# Reshaping a minibinder for a Streptomyces lipoprotein

The target is a SCO0607 family lipoprotein from an unclassified Streptomyces, or possibly one domain of it.

Target sequence: MKDAICRGGEYPVMTVGGTGSACVSDGKPPPEGFTRYPDGKVPEHVDDSWDVYWRTHTLDDKGTIIDAPAPR

Starting binder: SSEIYNAYKAFKAGEISYRSFRNFLLNFFRQNPGNYDEALKYLSQRELEEILREIKKKLSKRSDRRVRKIIEKALKRLQ

This is the structural model for those sequences.
């Protein structure tokens, strides 16, 4: 499947401390509560290896990769 | 503040598109299906109903069945 995470002209961001993601227009900063994915670990297509990885991992406030919060 | 609040705030400020916000909620509820209550802290009942109906339309896979049932139950409670 060839579903891109974001459309052209957008870049992906992730929730700090959670598993959410969004797409932000190029040229705008990540919104509050979001950050860019670490270089080399950026998902590009739905269900690619990094997309799957970030379902169980997140970043803490210091930018350290930690386990994502447990599902509820 | 919660992930949902931050995403909603970004959407209302025009920082992310409606499509991106809808996909955020879809993915969030796939990972956290019991957490639709948190959305009610920040969204009106009407706004949440509209978004949940759009998410439900996207939950067509068999693997989405559990999440779809939770969304359907939430919609019934909001009516």
């Amino acid at each position: 499947m060839k579903d891109a995470i974001c459309r052209g002209g957008e870049y992906p961001v992730m929730t700090v401390g959670g598993t959410g993601s969004a797409c932000v227009s190029d040229g705008k900063p990540p919104p509050e509560g979001f950050t860019r994915y670490p270089d080399g670990k950026v998902p590009e297509h739905v269900d690619d290896s990094w997309d799957v990885y970030w379902r169980t991992h997140t970043l803490d406030d210091k930018g350290t990769i930690i386990d994502a919060p447990a599902p509820r | 503040s919660s992930e949902i609040y931050n995403a909603y705030k970004a959407f209302k400020a025009g920082e992310i598109s409606y499509r991106s916000f809808r996909n955020f909620l879809l993915n969030f509820f796939r990972q956290n299906p019991g957490n639709y209550d948190e959305a009610l802290k920040y969204l009106s009942q009407r706004e949440l109903e509209e978004i949940l109906r759009e998410i439900k339309k996207k939950l067509s896979k068999r693997s989405d069945r559990r999440v779809r049932k939770i969304i359907e139950k939430a919609l019934k409670r909001l009516q």

All structures and binding effects here are computed rather than measured, and they may be mistaken.

## Helices 1 and 2 and the target's glycine loops

What happens when the binder takes two swaps, N to L at position 6 in helix 1 and S to K at position 60 in a loop? The mutant scores above the starting design and becomes the incumbent, the best design so far. N6 only grazes the target's E32, G33 and F34, whereas L6 rests against G33, where the lack of a side chain leaves backbone for a nonpolar group to cover. Position 60 makes no lasting contact either way, so leucine is the likelier contributor, though the swaps arrive together.

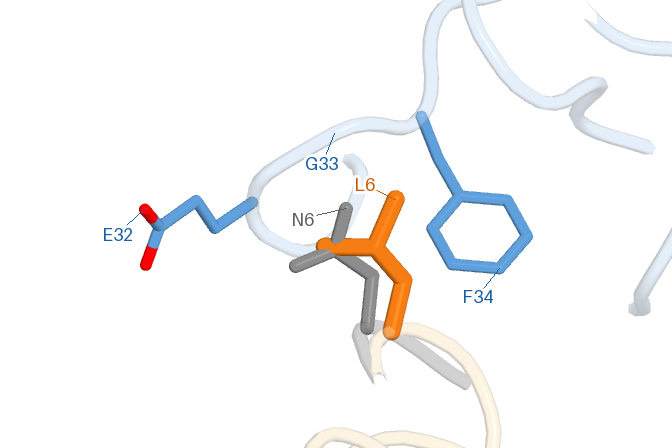
N to L at position 6, with the old side chain in gray, the new one in orange and the target's E32, G33 and F34 in blue. Throughout, dashed lines are the polar contacts of just the one model drawn; a bond that most other predictions lack is treated as absent in the text.

How do K to M at position 9 and F to E at position 24 fare? They are predicted to weaken binding greatly, and the incumbent stays. The binder's K9 forms a salt bridge with the target's E32, and F24, in helix 2, covers the target's T15, G20, S21 and F34. The mutant cannot be placed reliably, but losing an ion pair and putting a charge on a largely nonpolar patch could each be costly.

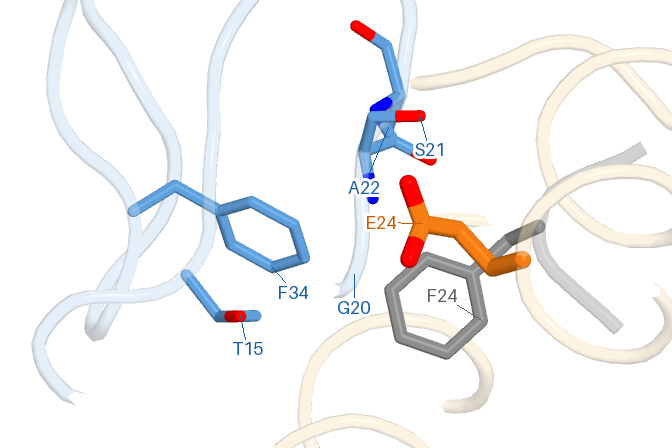
F to E at position 24, laid onto the earlier pose, beside the target's G20, S21 and F34.

What about A to R at position 7, in helix 1? This mutant is far less likely to bind, by the model, and is dropped. A7 just reaches the target's F34. With arginine there is no trustworthy pose, so crowding by the long, charged side chain is only an inference.

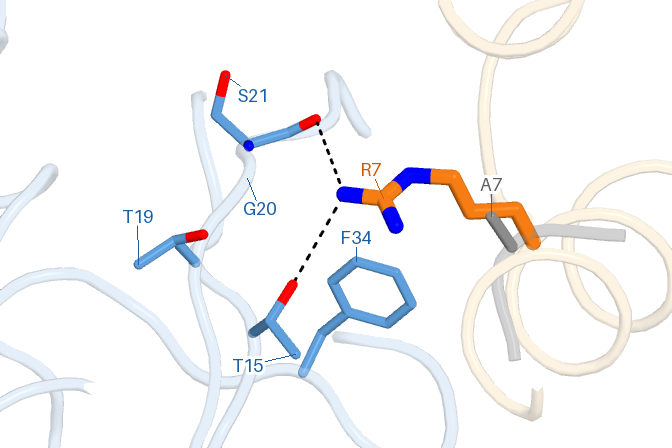
A to R at position 7, near the target's G20, S21 and F34.

What follows from L to N at position 6, R to E at position 19 and Q to D at position 31? The mutant scores about level with the incumbent, which is kept. In helix 2, E19 replaces a repulsion from the target's R7 with a salt bridge, and D31 preserves the hydrogen bond to the target's T19. However, N6 gives up leucine's packing, and the binder's F24 loses the target's T15 and S21. Gains and losses may cancel.

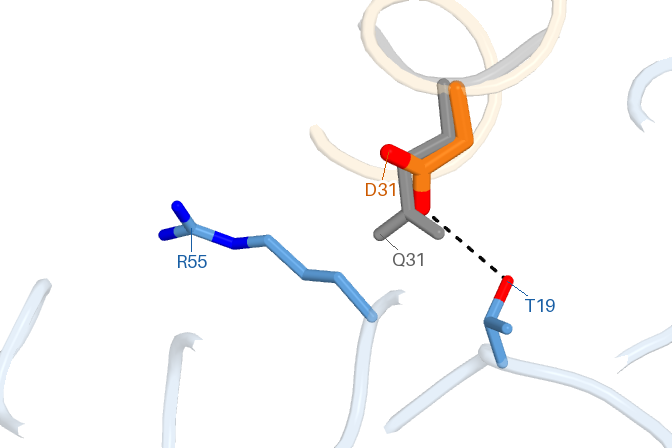
Q to D at position 31, with the target's T19 and R55.

Suppose the swaps are E to P at position 3, A to G at position 10 and Q to N at position 31? The combination is computed to be highly unfavorable and is discarded. The binder's E3 lies against the target's T15 and G18 and hydrogen-bonds to T15 and the backbone of T19 and G20, bonds that proline's side chain cannot make. Glycine removes the methyl group that meets the target's P31 and may loosen helix 1, while N31 has less reach toward the target's T19. Without a dependable pose, the blame cannot be divided.

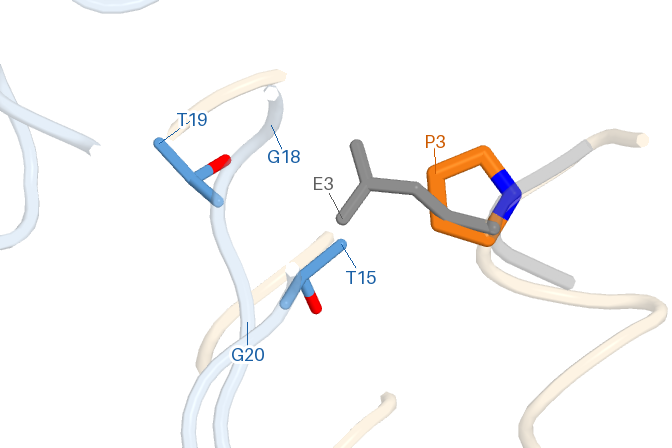
E to P at position 3, with the target's T15, G18, T19 and G20.

Does F to L at position 11 matter? Predicted binding is essentially unchanged, and the incumbent stands. Neither side chain at this helix 1 position stays in touch with the target, and both are hydrophobic.

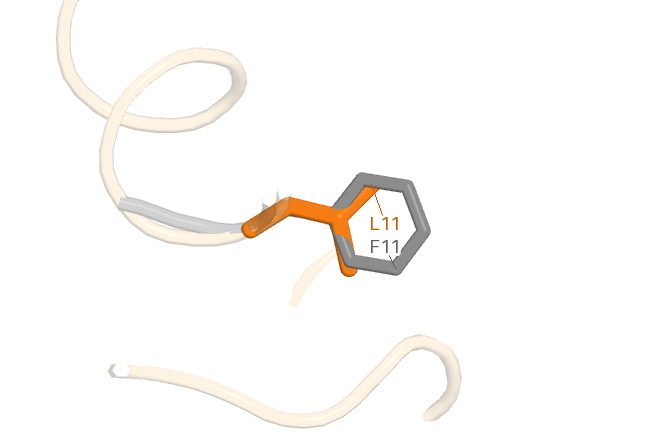
F to L at position 11, with no target residue close enough to draw.

How does the binder respond to A to Y at position 7 with Q to M at position 31? The mutant scores far below the incumbent and is set aside. Y7 lies against the target's S21 and F34 and hydrogen-bonds to the S21 backbone. Yet the binder's F24 loses the target's T15 and G20, its E3 loses the target's G18, and M31 forfeits the bond to the target's T19. Taken with the arginine result, this suggests that bulk at position 7 displaces its neighbors.

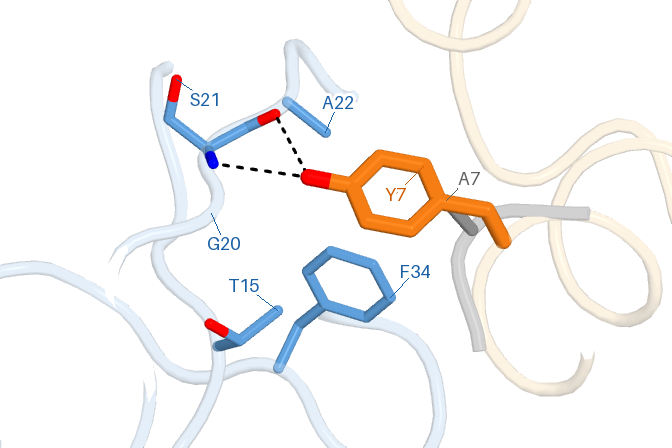
A to Y at position 7, with the target's G20, S21 and F34.

## Helix 2 and its neighbors

What comes of N to R at position 27, in helix 2, and N to H at position 32, in the following loop? The pair is predicted to strengthen binding, making this mutant the incumbent. N27 only brushes the target's S21, but the longer R27 hydrogen-bonds to it and forms a salt bridge with the target's D51. H32 trades a bond to the backbone of the target's R72 for one to T19, and sets its ring against P71. The binder's L6 also gains the target's F34. Either swap could be responsible.

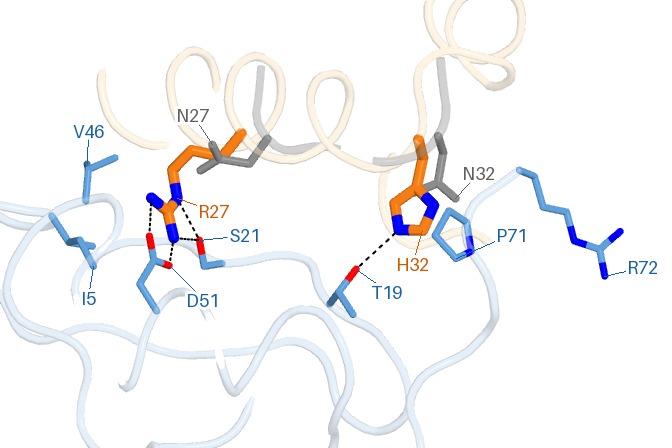
N to R at position 27 and N to H at position 32, with the target's T19, S21, D51, P71 and R72.

Consider L to F at position 6, E to P at position 15 and R to Q at position 19: what results? Together they are predicted to destabilize the complex, so none is kept. F6 contacts the target's E32 and G33, where leucine covers G33 and F34. In the binder's loop, P15 still meets the target's P31 and adds a backbone hydrogen bond to its S25, while Q19 hydrogen-bonds to the target's R7. These mostly reasonable contacts do not explain the decline.

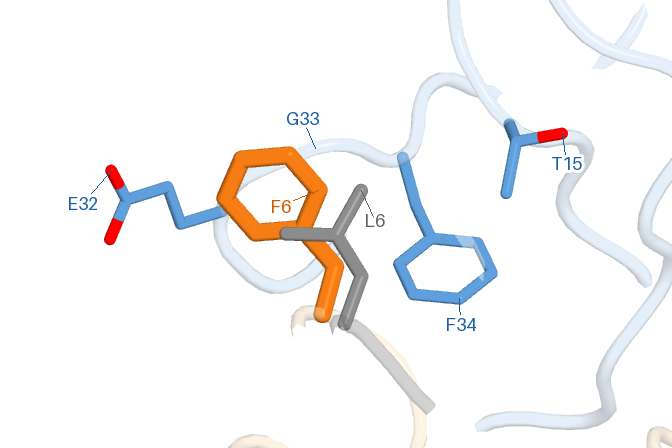
L to F at position 6, beside the target's E32, G33 and F34.

Where do K to T at position 9 and F to M at position 24 leave the design? It scores below the incumbent, which remains. T9 is too short to reach the target's E32 and has no charge to pair with it. M24 meets the target's G20, S21 and F34 as phenylalanine does, but the binder's R27 and H32 lose their hydrogen bonds to the target's S21 and T19. The missing salt bridge and the missing ring are both suspects.

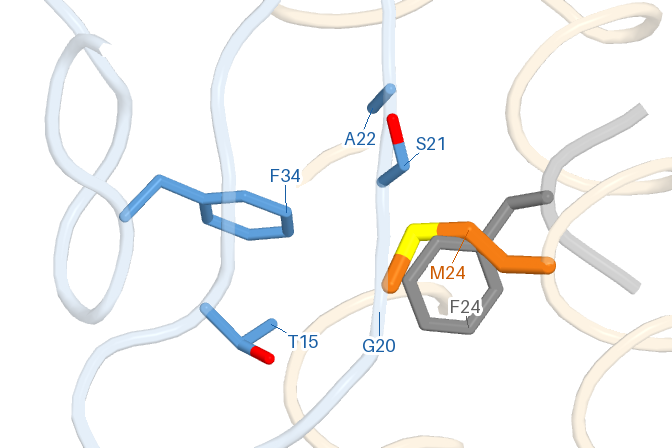
F to M at position 24, with the target's G20, S21 and F34.

What does F to I at position 24 do alone? It is predicted to weaken binding sharply and is not kept. I24 touches the same target residues, G20, S21 and F34, but helix 1 shifts: the binder's E3 loses the target's G18, and L6 moves from the target's G33 and F34 to E32. Hydrophobicity is evidently not enough, and phenylalanine's broad, flat ring probably seats the binder in a way that a branched side chain cannot.

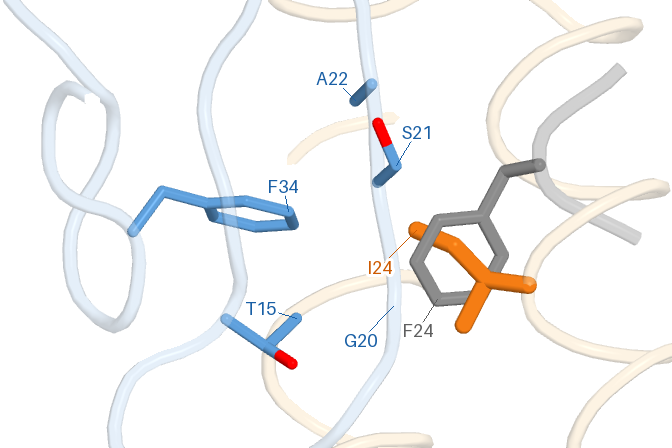
F to I at position 24, with the target's G20, S21 and F34.

What is the effect of R to W at position 30, Q to E at position 31 and G to L at position 34? By the model, this mutant is less likely to bind, and the incumbent holds. W30 gives up a salt bridge with the target's D47. E31 only skims the target's R55 and P71, whereas glutamine lies against R55 and bonds to T19. L34, in helix 3, lacks glycine's backbone hydrogen bond to the target's R72. Every swap loses something, so none can be singled out.

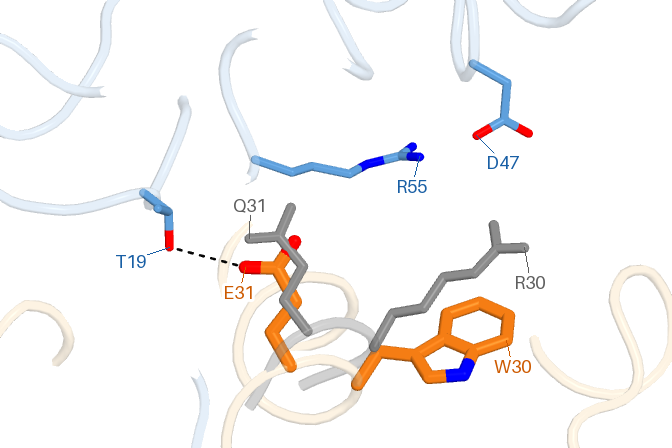
R to W at position 30 and Q to E at position 31, with the target's T19, D47 and R55.

How does R to A at position 27 compare? The swap is computed to be unfavorable, so arginine stays. Alanine reaches neither the target's S21 nor its D51, and the binder's G34 also loses its backbone bond to the target's R72. This lone swap shows that R27 contributes in the model, plausibly through its length and charge.

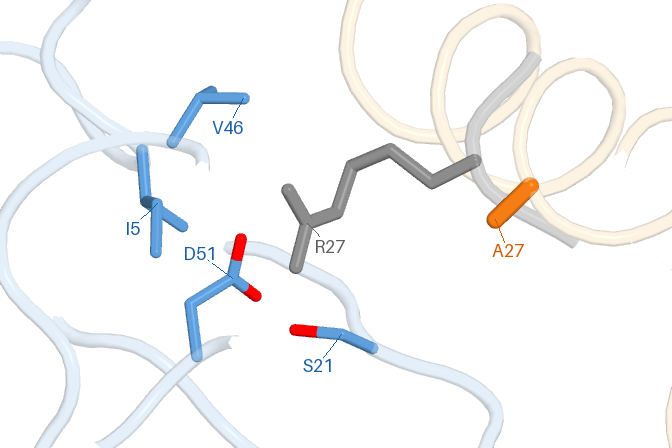
R to A at position 27, with the target's S21 and D51.

And L to N at position 6, by itself? The mutant scores below the incumbent, and leucine is retained. Asparagine makes only glancing contact where leucine covers the target's G33 and F34. This supports a role for L6 in the first gain, and suggests that other swaps offset its loss in the earlier mutant carrying E19 and D31.

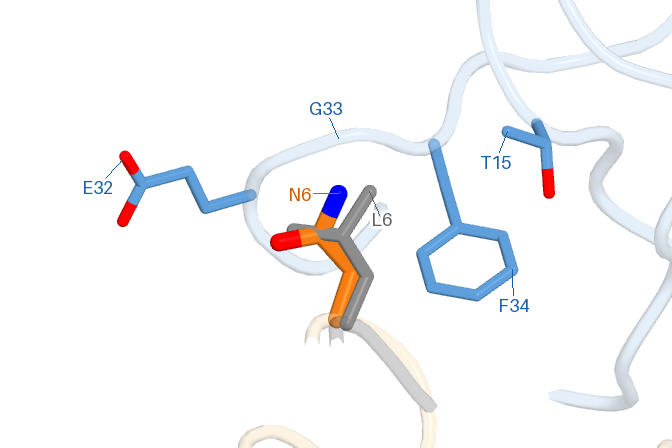
L to N at position 6, beside the target's E32, G33 and F34.

What do S to D at position 20, F to H at position 24 and R to Y at position 30 produce? The complex is predicted to be greatly destabilized, and the swaps are abandoned. D20 keeps serine's bond to the backbone of the target's C23. H24 still meets the target's G20 and F34 and bonds to the S21 backbone, but Y30 loses the salt bridge to the target's D47. The binder's L6 also leaves the target's G33 and F34, as it does with I24. A smaller, polar ring may be a poor substitute for phenylalanine, though it is not tested alone.

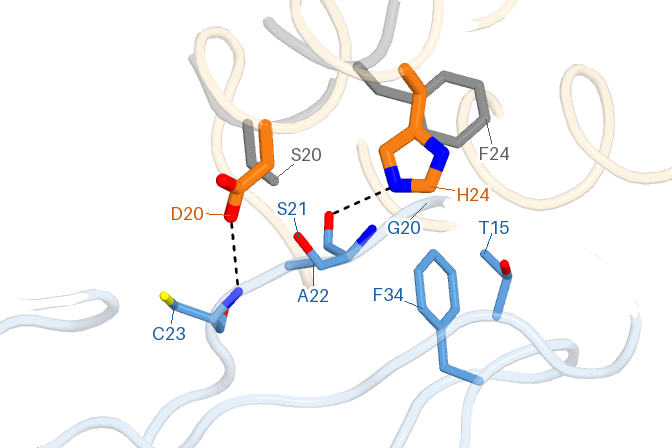
S to D at position 20 and F to H at position 24, with the old binder laid onto the new pose beside the target's G20, S21, C23 and F34.

## The loop after helix 1, helix 3 and nearby charges

Does I to M at position 16 change anything? The mutant is about as likely to bind, by the model, and the incumbent is unchanged. Both loop residues lie against the target's A22. Methionine also reaches the target's F34, but the binder's L6 loses that contact, so the exchange may be even.

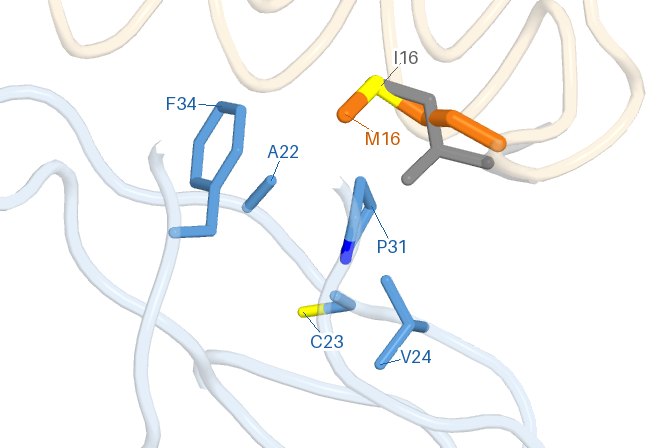
I to M at position 16, with the target's A22 and F34.

What happens with G to K at position 34? The swap is computed to be favorable, and the mutant becomes the incumbent. K34 keeps the backbone hydrogen bond to the target's R72 and adds packing against that residue. Both are positively charged, so the benefit presumably comes from lysine's flexible hydrocarbon stem. Bulk alone may not suffice, since the earlier L34, amid other swaps, makes no lasting contact.

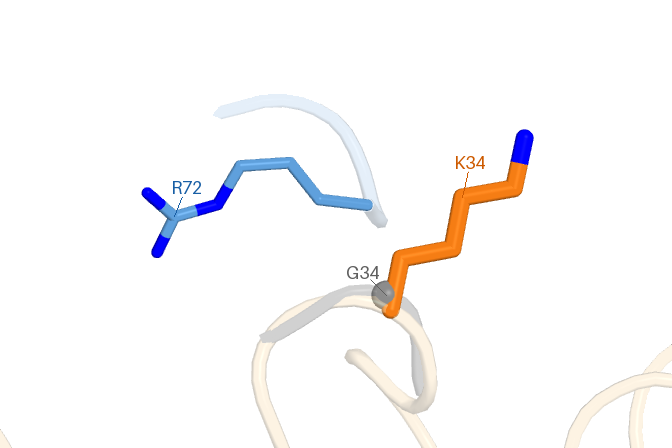
G to K at position 34, next to the target's R72.

How do R to E at position 19, N to D at position 35 and I to L at position 55 fare? They are predicted to stabilize the complex and are all carried forward. R19 pairs with the target's E10 but lies close to its positive R7, whereas E19 forms a salt bridge with R7. In helix 3, D35 keeps asparagine's packing against the target's R72 and adds a salt bridge. Position 55, in helix 4, stays clear of the target. Better charge matching is the likely cause, although no swap is isolated and the binder's R30 now sits near the target's like-charged R55.

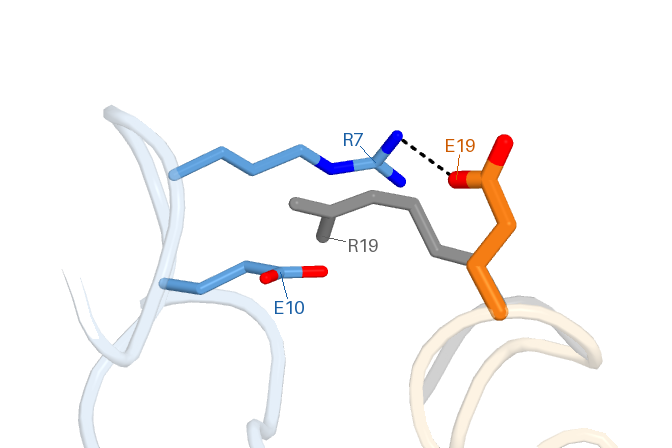
R to E at position 19, with the target's R7 and E10.

What of I to R at position 16, E to V at position 19 and Q to N at position 31? This mutant scores far below the incumbent and is discarded. The swaps put a charge where the binder meets the target's nonpolar A22, remove the partner of the target's R7, and shorten the side chain lying against the target's R55. Any of these could matter, since the model finds no reliable placement.

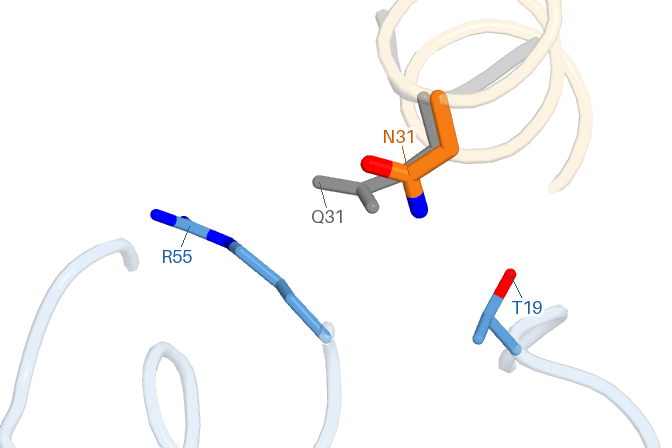
Q to N at position 31, laid onto the earlier pose, with the target's T19 and R55.

## The interface as a whole

The best design carries L6, E19, R27, H32, K34, D35, L55 and K60. It scores far above the starting binder, and its interface is predicted with confidence.

Its sequence is: SSEIYLAYKAFKAGEISYESFRNFLLRFFRQHPKDYDEALKYLSQRELEEILRELKKKLKKRSDRRVRKIIEKALKRLQ

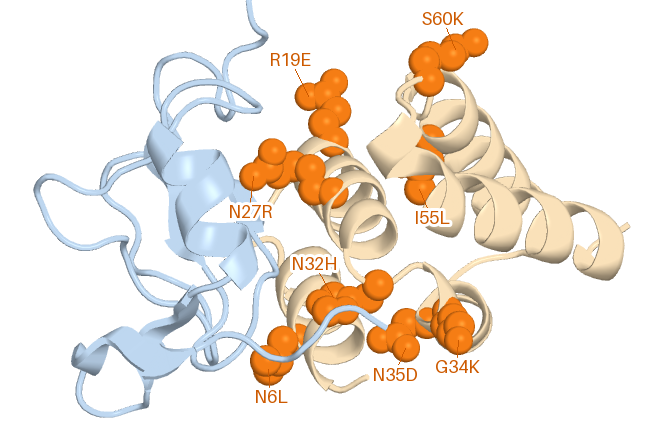
The whole final complex, with the target in pale blue, the binder in pale orange and side chains that differ from the start as orange spheres.

The predictions favor a nonpolar center: the binder's F24 over the target's G20, S21 and F34, L6 over the target's G33 and F34, a small A7, and isoleucine or methionine at position 16 against the target's A22. Single swaps support the choices at positions 6, 7 and 24.

Around that center they favor matched charges, with the binder's K9, E19, R27 and D35 facing the target's E32, R7, D51 and R72, respectively. The binder's H32 and K34 add packing at the target's P71 and R72, while its E3 and S20 hydrogen-bond to the target's backbone. Among these, only R27 and K34 are tested alone.

The predictions argue against bulk at position 7, replacing F24, asparagine at position 6 and shortening R27 to alanine. They also caution against swaps that gain a contact while dislodging those nearby.